Biochemist: The target is the small ribosomal subunit protein uS15c from rosids, possibly just one domain of it: MVKNSFSSVISQEEKKENGGSVEFQVVSFTNKIRRLTSHLELHKKDYLSQRGLRKILGKRQRLLSYLSKKNKMRYKELINQLDIRESKTQ

The starting nanobody, numbered sequentially, is: QVQLVESGGGLVQAGGSLRLSCAASGFTVSDYVVAWYRQAPGKQRELVAAIFDDGSTIYADFVKGRFTISRGNAKNTVYLQMNSLSVEDTAVYYCATPPSPDVDDDDIYWGQGTQVTVSS

This is the structural model for those sequences.
């Protein structure tokens, strides 16, 4: 099993600690959310996928909350680029 | 095995252009989001551009229309066309992708990077 090419594995730990990795994780989760949402429009009784969707929405929300506290300008730029609605009133 | 190999970097004068390539293996570039990032010395890595599986794109605000992300599906490659380069674009450029549909697989795969140096 060769999940990890040497260049990818060595760099990945270092890059996860940078702010850019959090932003790309939000992008990645948004892509997965879009795919699951489209799937569920056609397969409304796929309860396993519904659970998966709720799970990744939670993961993305936690990263967005982190980003909003760490760098408000990057947070607002990212949610606008990805068309993510802010969930809070007040 | 997922691999990303960047190429096309080099030395260019300000106002010039470069085209970067991110050759992918182990997955199909049109099936997942692929992004370009850059990191200048002493700075944090920052998103430059991304292209989603549906072909939609996003760009960082600093790009301001100078760069274009695209893909060549026949060559399984994602490109970054960079025009009107300035010294502040000097950085190592990386491509990255999360090539898994599994909601429990949070891994991001990165290439080794390609150096872009813009001289004034």
């Amino acid at each position: 099993m060769v999940k990890n090419s040497f260049s990818s594995v060595i760099s990945q730990e270092e890059k996860k600690e940078n702010g850019g990795s959090v932003e790309f994780q939000v992008v990645s989760f948004t892509n997965k959310i879009r795919r699951l949402t489209s799937h569920l429009e056609l397969h409304k009784k796929d309860y396993l996928s519904q659970r998966g969707l709720r799970k990744i929405l939670g993961k993305r929300q936690r990263l967005l909350s982190y980003l909003s506290k760490k760098n408000k300008m990057r947070y607002k730029e990212l949610i606008n680029q990805l068309d993510i609605r802010e969930s809070k009133t007040q | 095995q997922v691999q990303l190999v960047e190429s096309g970097g080099g030395l260019v004068q300000a106002g010039g252009s470069l085209r970067l390539s991110c050759a992918a293996s182990g997955f199909t570039v049109s099936d997942y989001v692929v992004a370009w990032y850059r990191q200048a010395p002493g700075k944090q890595r920052e998103l430059v551009a991304a292209i989603f599986d549906d072909g939609s794109t996003i760009y960082a605000d600093f790009v301001k229309g100078r760069f274009t992300i695209s893909r060549g599906n026949a060559k399984n490659t994602v490109y970054l066309q960079m025009n009107s380069l300035s010294v502040e674009d000097t950085a190592v450029y990386y491509c990255a992708t999360p090539p898994s549909p599994d909601v429990d697989d949070d891994d991001i795969y990165w290439g080794q990077g390609t150096q872009v140096t813009v001289s004034s």

Structural biologist: Every structure and every effect on binding here comes from computation rather than experiment.

Biochemist: The first round is Ile108→Val in the binder's CDR3, where isoleucine rests against target Phe24 and Gln25. Is binding impaired?

Structural biologist: Yes, severely, in the prediction, and no reliable pose emerges. Valine is only one carbon smaller, so isoleucine's full reach probably matters.

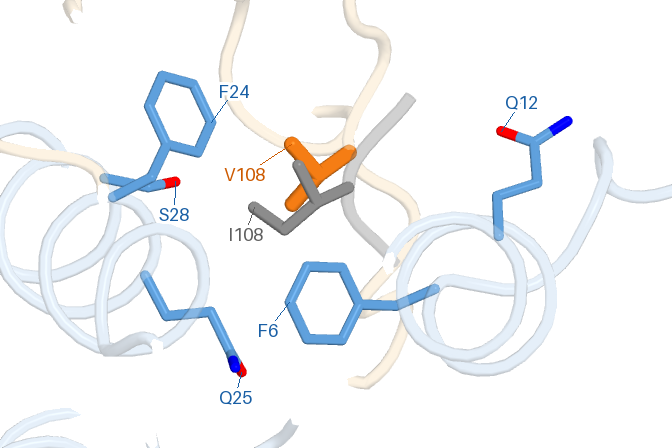
Ile108→Val near target Phe24 and Gln25, with the old side chain gray, the new one orange and target residues blue. The close-ups each come from a single predicted structure, whose polar contacts are dashed; the description keeps to bonds found in a majority of the models.

Biochemist: CDR3's Asp107 has no steady target contact. Is Asp107→Tyr an improvement?

Structural biologist: No, a large predicted regression, with the binder's placement uncertain. Direct contacts don't explain it, though the negative charge may complement nearby target lysines.

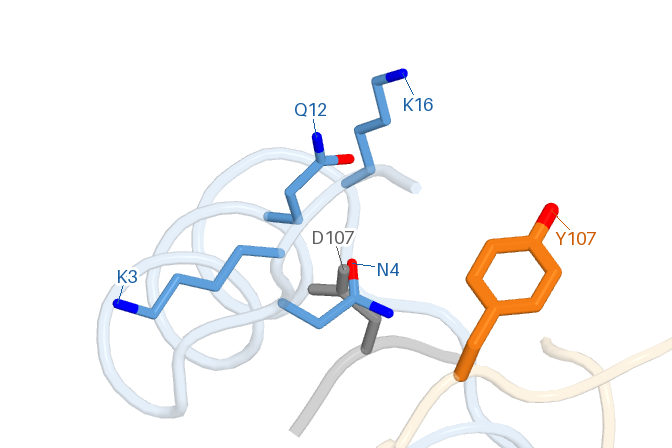
Asp107→Tyr with target Lys3, Gln12 and Lys16.

Biochemist: Tyr109 in CDR3 only grazes target Lys3 and Ser8. Does Tyr109→Gln bind more tightly or more loosely than the incumbent?

Structural biologist: Far more loosely, as modelled, and without a convincing pose. Such faint contacts hardly account for that; perhaps the ring supports the loop itself.

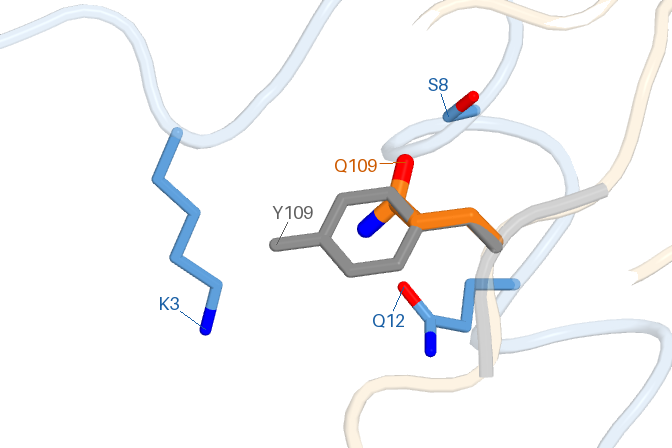
Tyr109→Gln overlaid on the earlier pose, with target Lys3, Ser8 and Gln12.

Biochemist: CDR3's Pro98 lies against target Phe24 and Ser28. Does Pro98→Tyr disrupt association?

Structural biologist: Yes, predicted association suffers, and the pose becomes unreliable. A bulky tyrosine probably fits poorly where the compact proline meets the target helix.

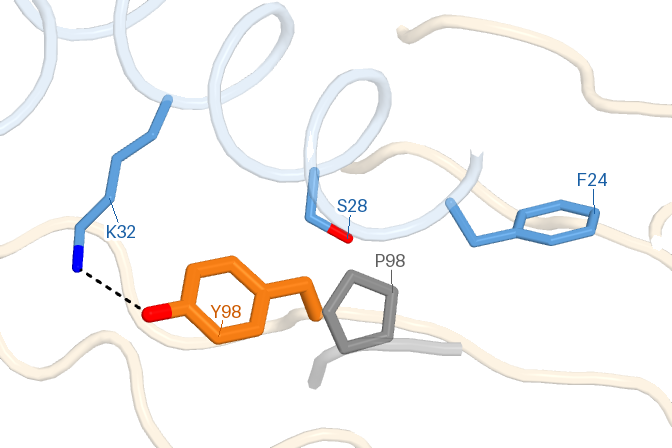
Pro98→Tyr beside target Phe24, Ser28 and Lys32.

Biochemist: Back at binder Asp107, which lacks a steady partner, does binding get worse or better with Asp107→Arg?

Structural biologist: Worse, the prediction says, with no dependable placement. Both tyrosine and arginine remove the acid and add bulk, so either charge or loop shape could be responsible.

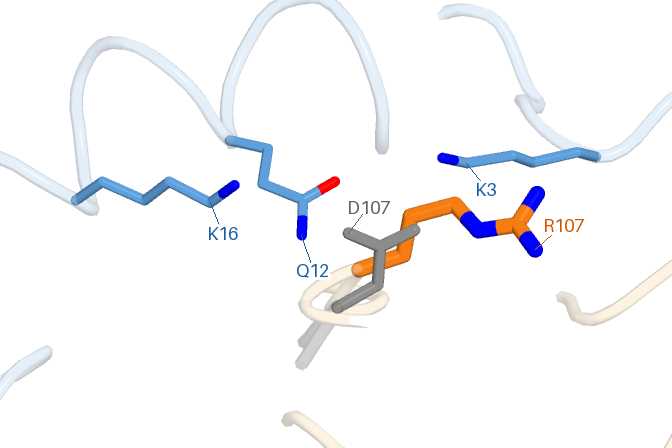
Asp107→Arg overlaid on the earlier pose, with target Lys3, Gln12 and Lys16.

Biochemist: Ser56 in CDR2 just brushes target Arg34. Is binding impaired by Ser56→Asp?

Structural biologist: Yes, predicted binding falls sharply, and no clear pose remains. An acid near arginine looks attractive, but proximity doesn't guarantee a salt bridge. The contacts leave this loss unexplained.

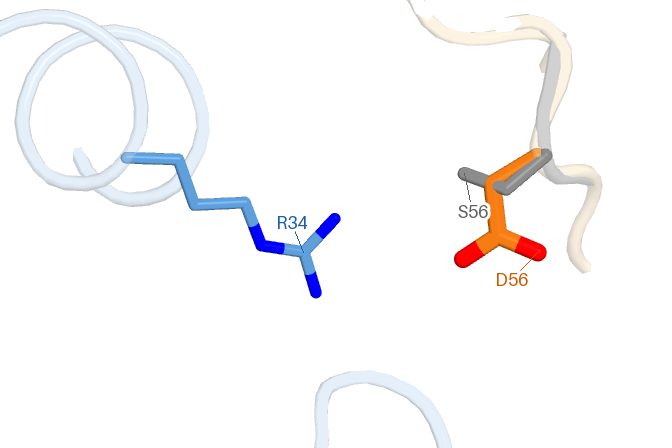
Ser56→Asp overlaid on the earlier pose, beside target Arg34.

Biochemist: CDR3's Pro101 makes no lasting contact with the target. Does Pro101→Asn improve binding?

Structural biologist: Yes, a predicted improvement, and it becomes the incumbent. Asn101 lies against target Arg35 and hydrogen-bonds to it, while binder Asp31 loses its backbone hydrogen bond to that arginine. The new polar contact, or a less constrained backbone, probably outweighs that loss.

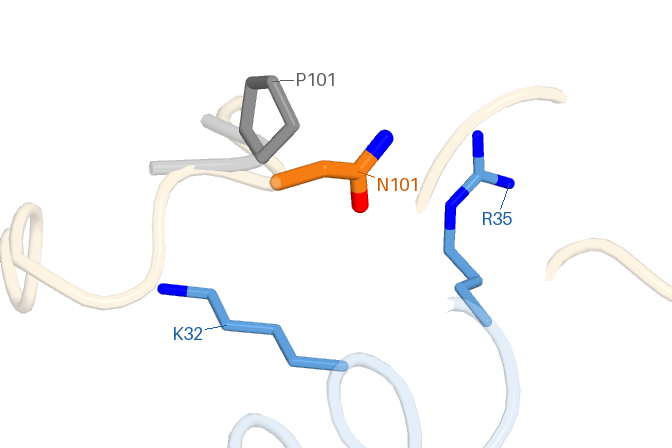
Pro101→Asn with target Lys32 and Arg35.

Biochemist: Ile58 in CDR2 nestles against target Gln81 and Leu82. Is binding tighter or looser with Ile58→Glu?

Structural biologist: Much looser than the incumbent's, by prediction, with no trustworthy pose. Putting a charge against leucine likely spoils a hydrophobic contact.

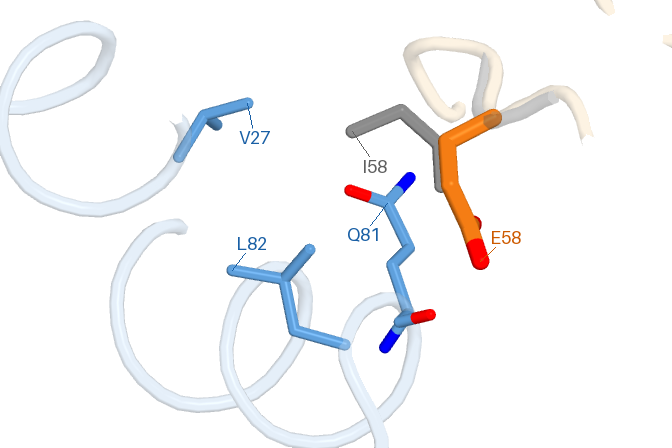
Ile58→Glu overlaid on the earlier pose, with target Val27, Gln81 and Leu82.

Biochemist: CDR3's Pro99 has no consistent target partner. Does Pro99→Ala disrupt association?

Structural biologist: No, computed association is promoted, so Ala99 joins Asn101 in the incumbent. Alanine has no steady target contact either, but binder framework Glu46 gains a salt bridge to target Arg74. The benefit seems indirect, perhaps from letting the loop settle differently.

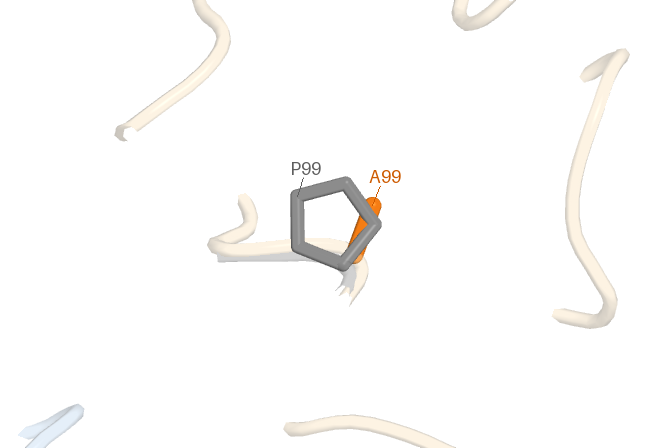
Pro99→Ala, with no target residue close enough to draw.

Biochemist: Binder Asn101 now leans on target Arg35. Does binding get worse or better with the reversion Asn101→Pro?

Structural biologist: Much worse, as computed. Proline makes no steady contact and the pose shifts. Binder Asp31 regains its bond to target Arg35, but binder Glu46 and Val103 lose hold of target Arg74 and Ile56, respectively. Ala99 apparently cannot make up for losing the asparagine.

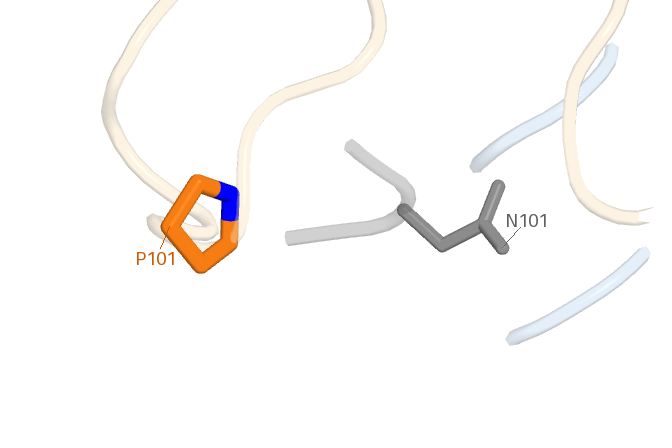
Asn101→Pro, with no target residue near enough to show.

Biochemist: Phe52 in CDR2 covers target Val27 and Asn31. Is binding impaired by Phe52→Pro?

Structural biologist: Yes, heavily impaired in the model, which finds no secure pose. Proline removes a broad aromatic surface and may also distort the backbone.

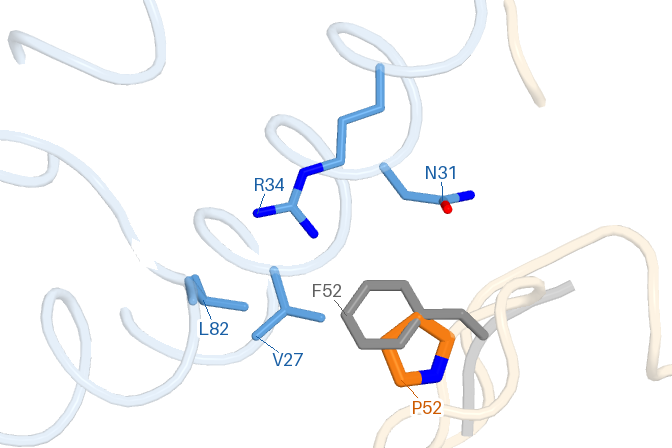
Phe52→Pro with target Val27, Asn31, Arg34 and Leu82.

Biochemist: CDR3's Ala96 touches target Phe24. Is Ala96→Trp an improvement?

Structural biologist: No, a steep predicted regression, leaving the pose undefined. Several binder side chains already surround that phenylalanine, so tryptophan probably has no room.

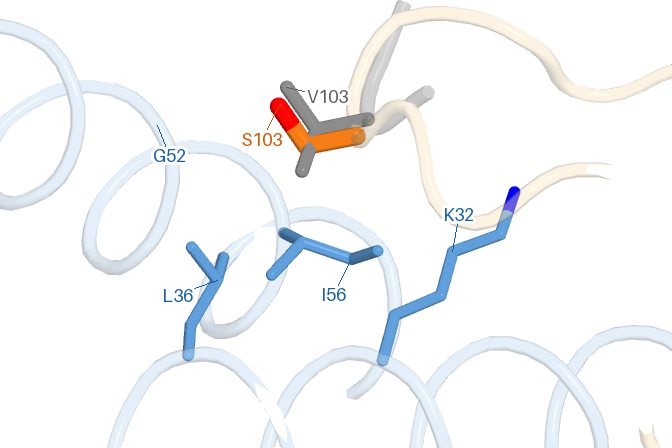
Val103→Ser with target Lys32, Leu36, Gly52 and Ile56.

Biochemist: One round comes between Phe52→Pro and Ala96→Trp, on the same incumbent: Val103→Ser. CDR3's Val103 contacts target Ile56, and its backbone hydrogen-bonds to target Lys59. Does that variant bind more tightly or more loosely?

Structural biologist: More loosely, by prediction. Serine sits against target Gly52 but keeps neither of valine's contacts, and binder Arg45 loses touch with target Gly19. A small polar group is probably a poor partner for isoleucine. Neither Val103→Ser nor Ala96→Trp is carried forward.

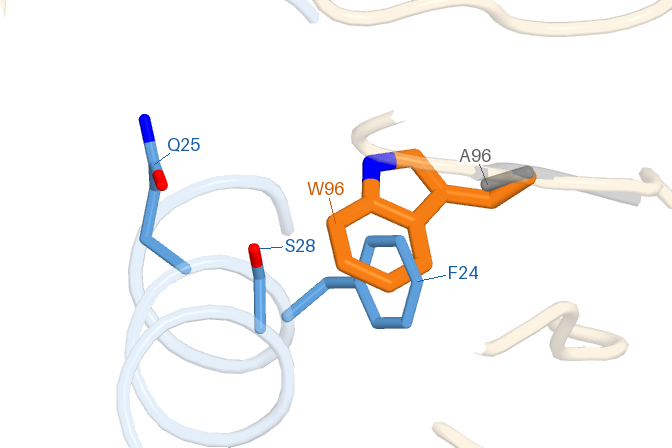
Ala96→Trp overlaid on the earlier pose, with target Phe24, Gln25 and Ser28.

Biochemist: Returning to binder Asn101, against target Arg35, does Asn101→Asp disrupt association?

Structural biologist: Yes, modelled association weakens, although aspartate keeps the contact and adds a salt bridge. Binder Asp31 also recovers its bond to that arginine. However, binder Arg45 and Glu46 let go of target Gly19 and Arg74, so the local gain may come at the framework's expense.

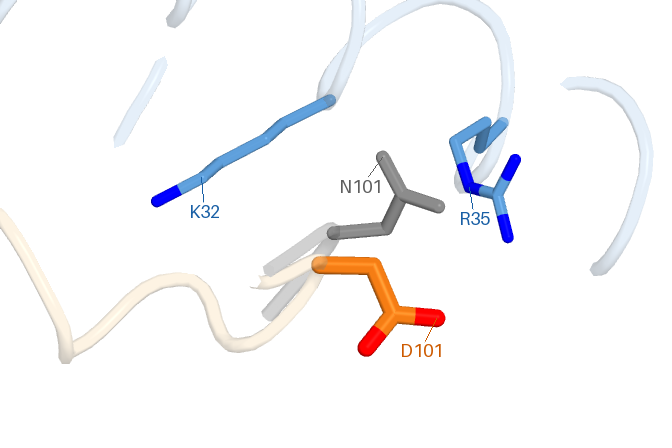
Asn101→Asp with target Lys32 and Arg35.

Biochemist: And at that same contact with target Arg35, is binding worse or better with Asn101→Ser?

Structural biologist: Worse, the prediction suggests. Serine only skims target Lys32 and Arg35. Binder Asp31 regains its backbone bond, but binder Val33 loses target Phe24, and binder Glu46 loses its salt bridge. Serine may be too short, which suggests asparagine offers more than the absence of proline.

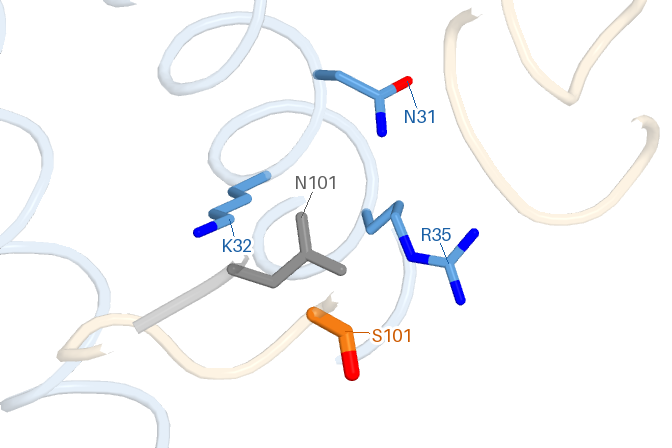
Asn101→Ser with target Asn31, Lys32 and Arg35.

Biochemist: Binder Ala96 still sits against target Phe24. Is binding impaired by Ala96→Asp?

Structural biologist: Yes, greatly, as computed, with no credible pose. Burying a charge beside an aromatic ring is costly. Together with the tryptophan result, this suggests the position needs something small and nonpolar.

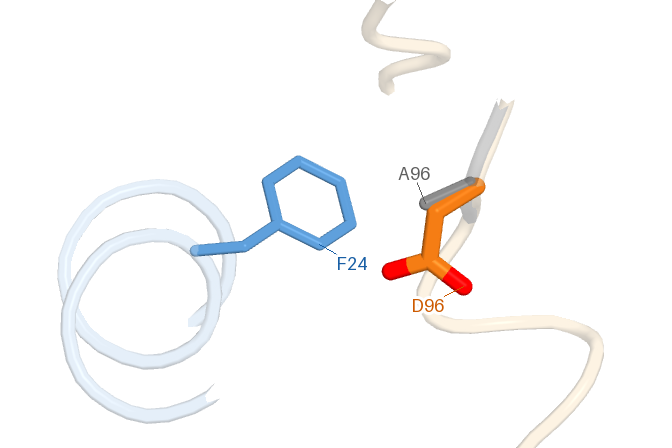
Ala96→Asp overlaid on the earlier pose, beside target Phe24.

Biochemist: CDR3's Asp105 makes a backbone hydrogen bond to target Lys32. Is Asp105→Tyr an improvement?

Structural biologist: No, a predicted regression. The backbone bond survives, but the salt bridge from binder Glu46 to target Arg74 disappears. The local contacts don't explain it, though losing an acid near a basic surface may contribute.

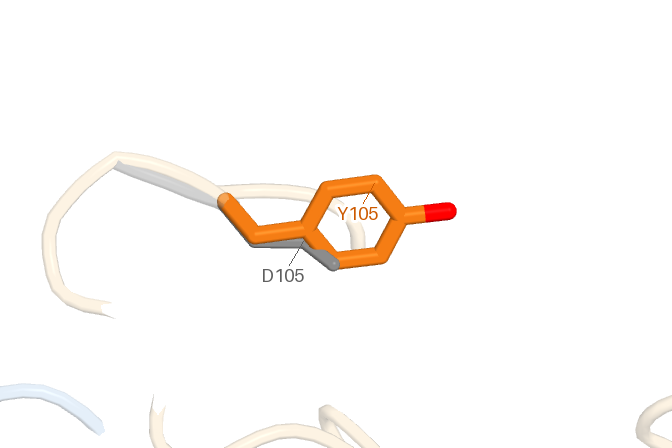
Asp105→Tyr, with no target residue close enough to draw.

Biochemist: Which design comes out best overall?

Structural biologist: The one carrying Pro99→Ala + Pro101→Asn. It is predicted to bind far better than the start, with moderate confidence in its interface: QVQLVESGGGLVQAGGSLRLSCAASGFTVSDYVVAWYRQAPGKQRELVAAIFDDGSTIYADFVKGRFTISRGNAKNTVYLQMNSLSVEDTAVYYCATPASNDVDDDDIYWGQGTQVTVSS

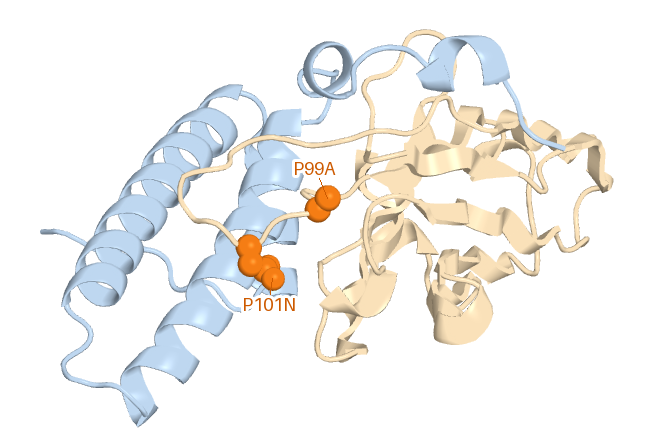
The whole complex, with the target pale blue, the binder pale orange and the side chains of Pro99→Ala + Pro101→Asn as orange spheres.

Biochemist: So what does this target want from a binder?

Structural biologist: The predictions favor a snug, largely nonpolar pocket around target Phe24, built from binder Val33, Ala35, Tyr37, Ala96, Pro98 and Ile108, with 96 and 98 compact and 108 unshortened. They also favor hydrophobic side chains at binder Phe52, Ile58 and Val103, facing target Val27, Gln81 and Ile56, respectively.

Around that core, binder Glu46, Asp53, Asp104 and Asp106 pair with target Arg74, Arg35, Lys55 and Lys59, though no mutation tests those acids directly. In CDR3, alanine is favored over proline at 99, and asparagine over proline, aspartate or serine at 101.

The predictions argue against crowding the pocket, putting charge into nonpolar contacts, trading binder Asp105 or Asp107 for bulky residues, or adding an acid merely because an arginine is near. Even binder residues with little contact, such as Ser56 and Tyr109, can be costly to change.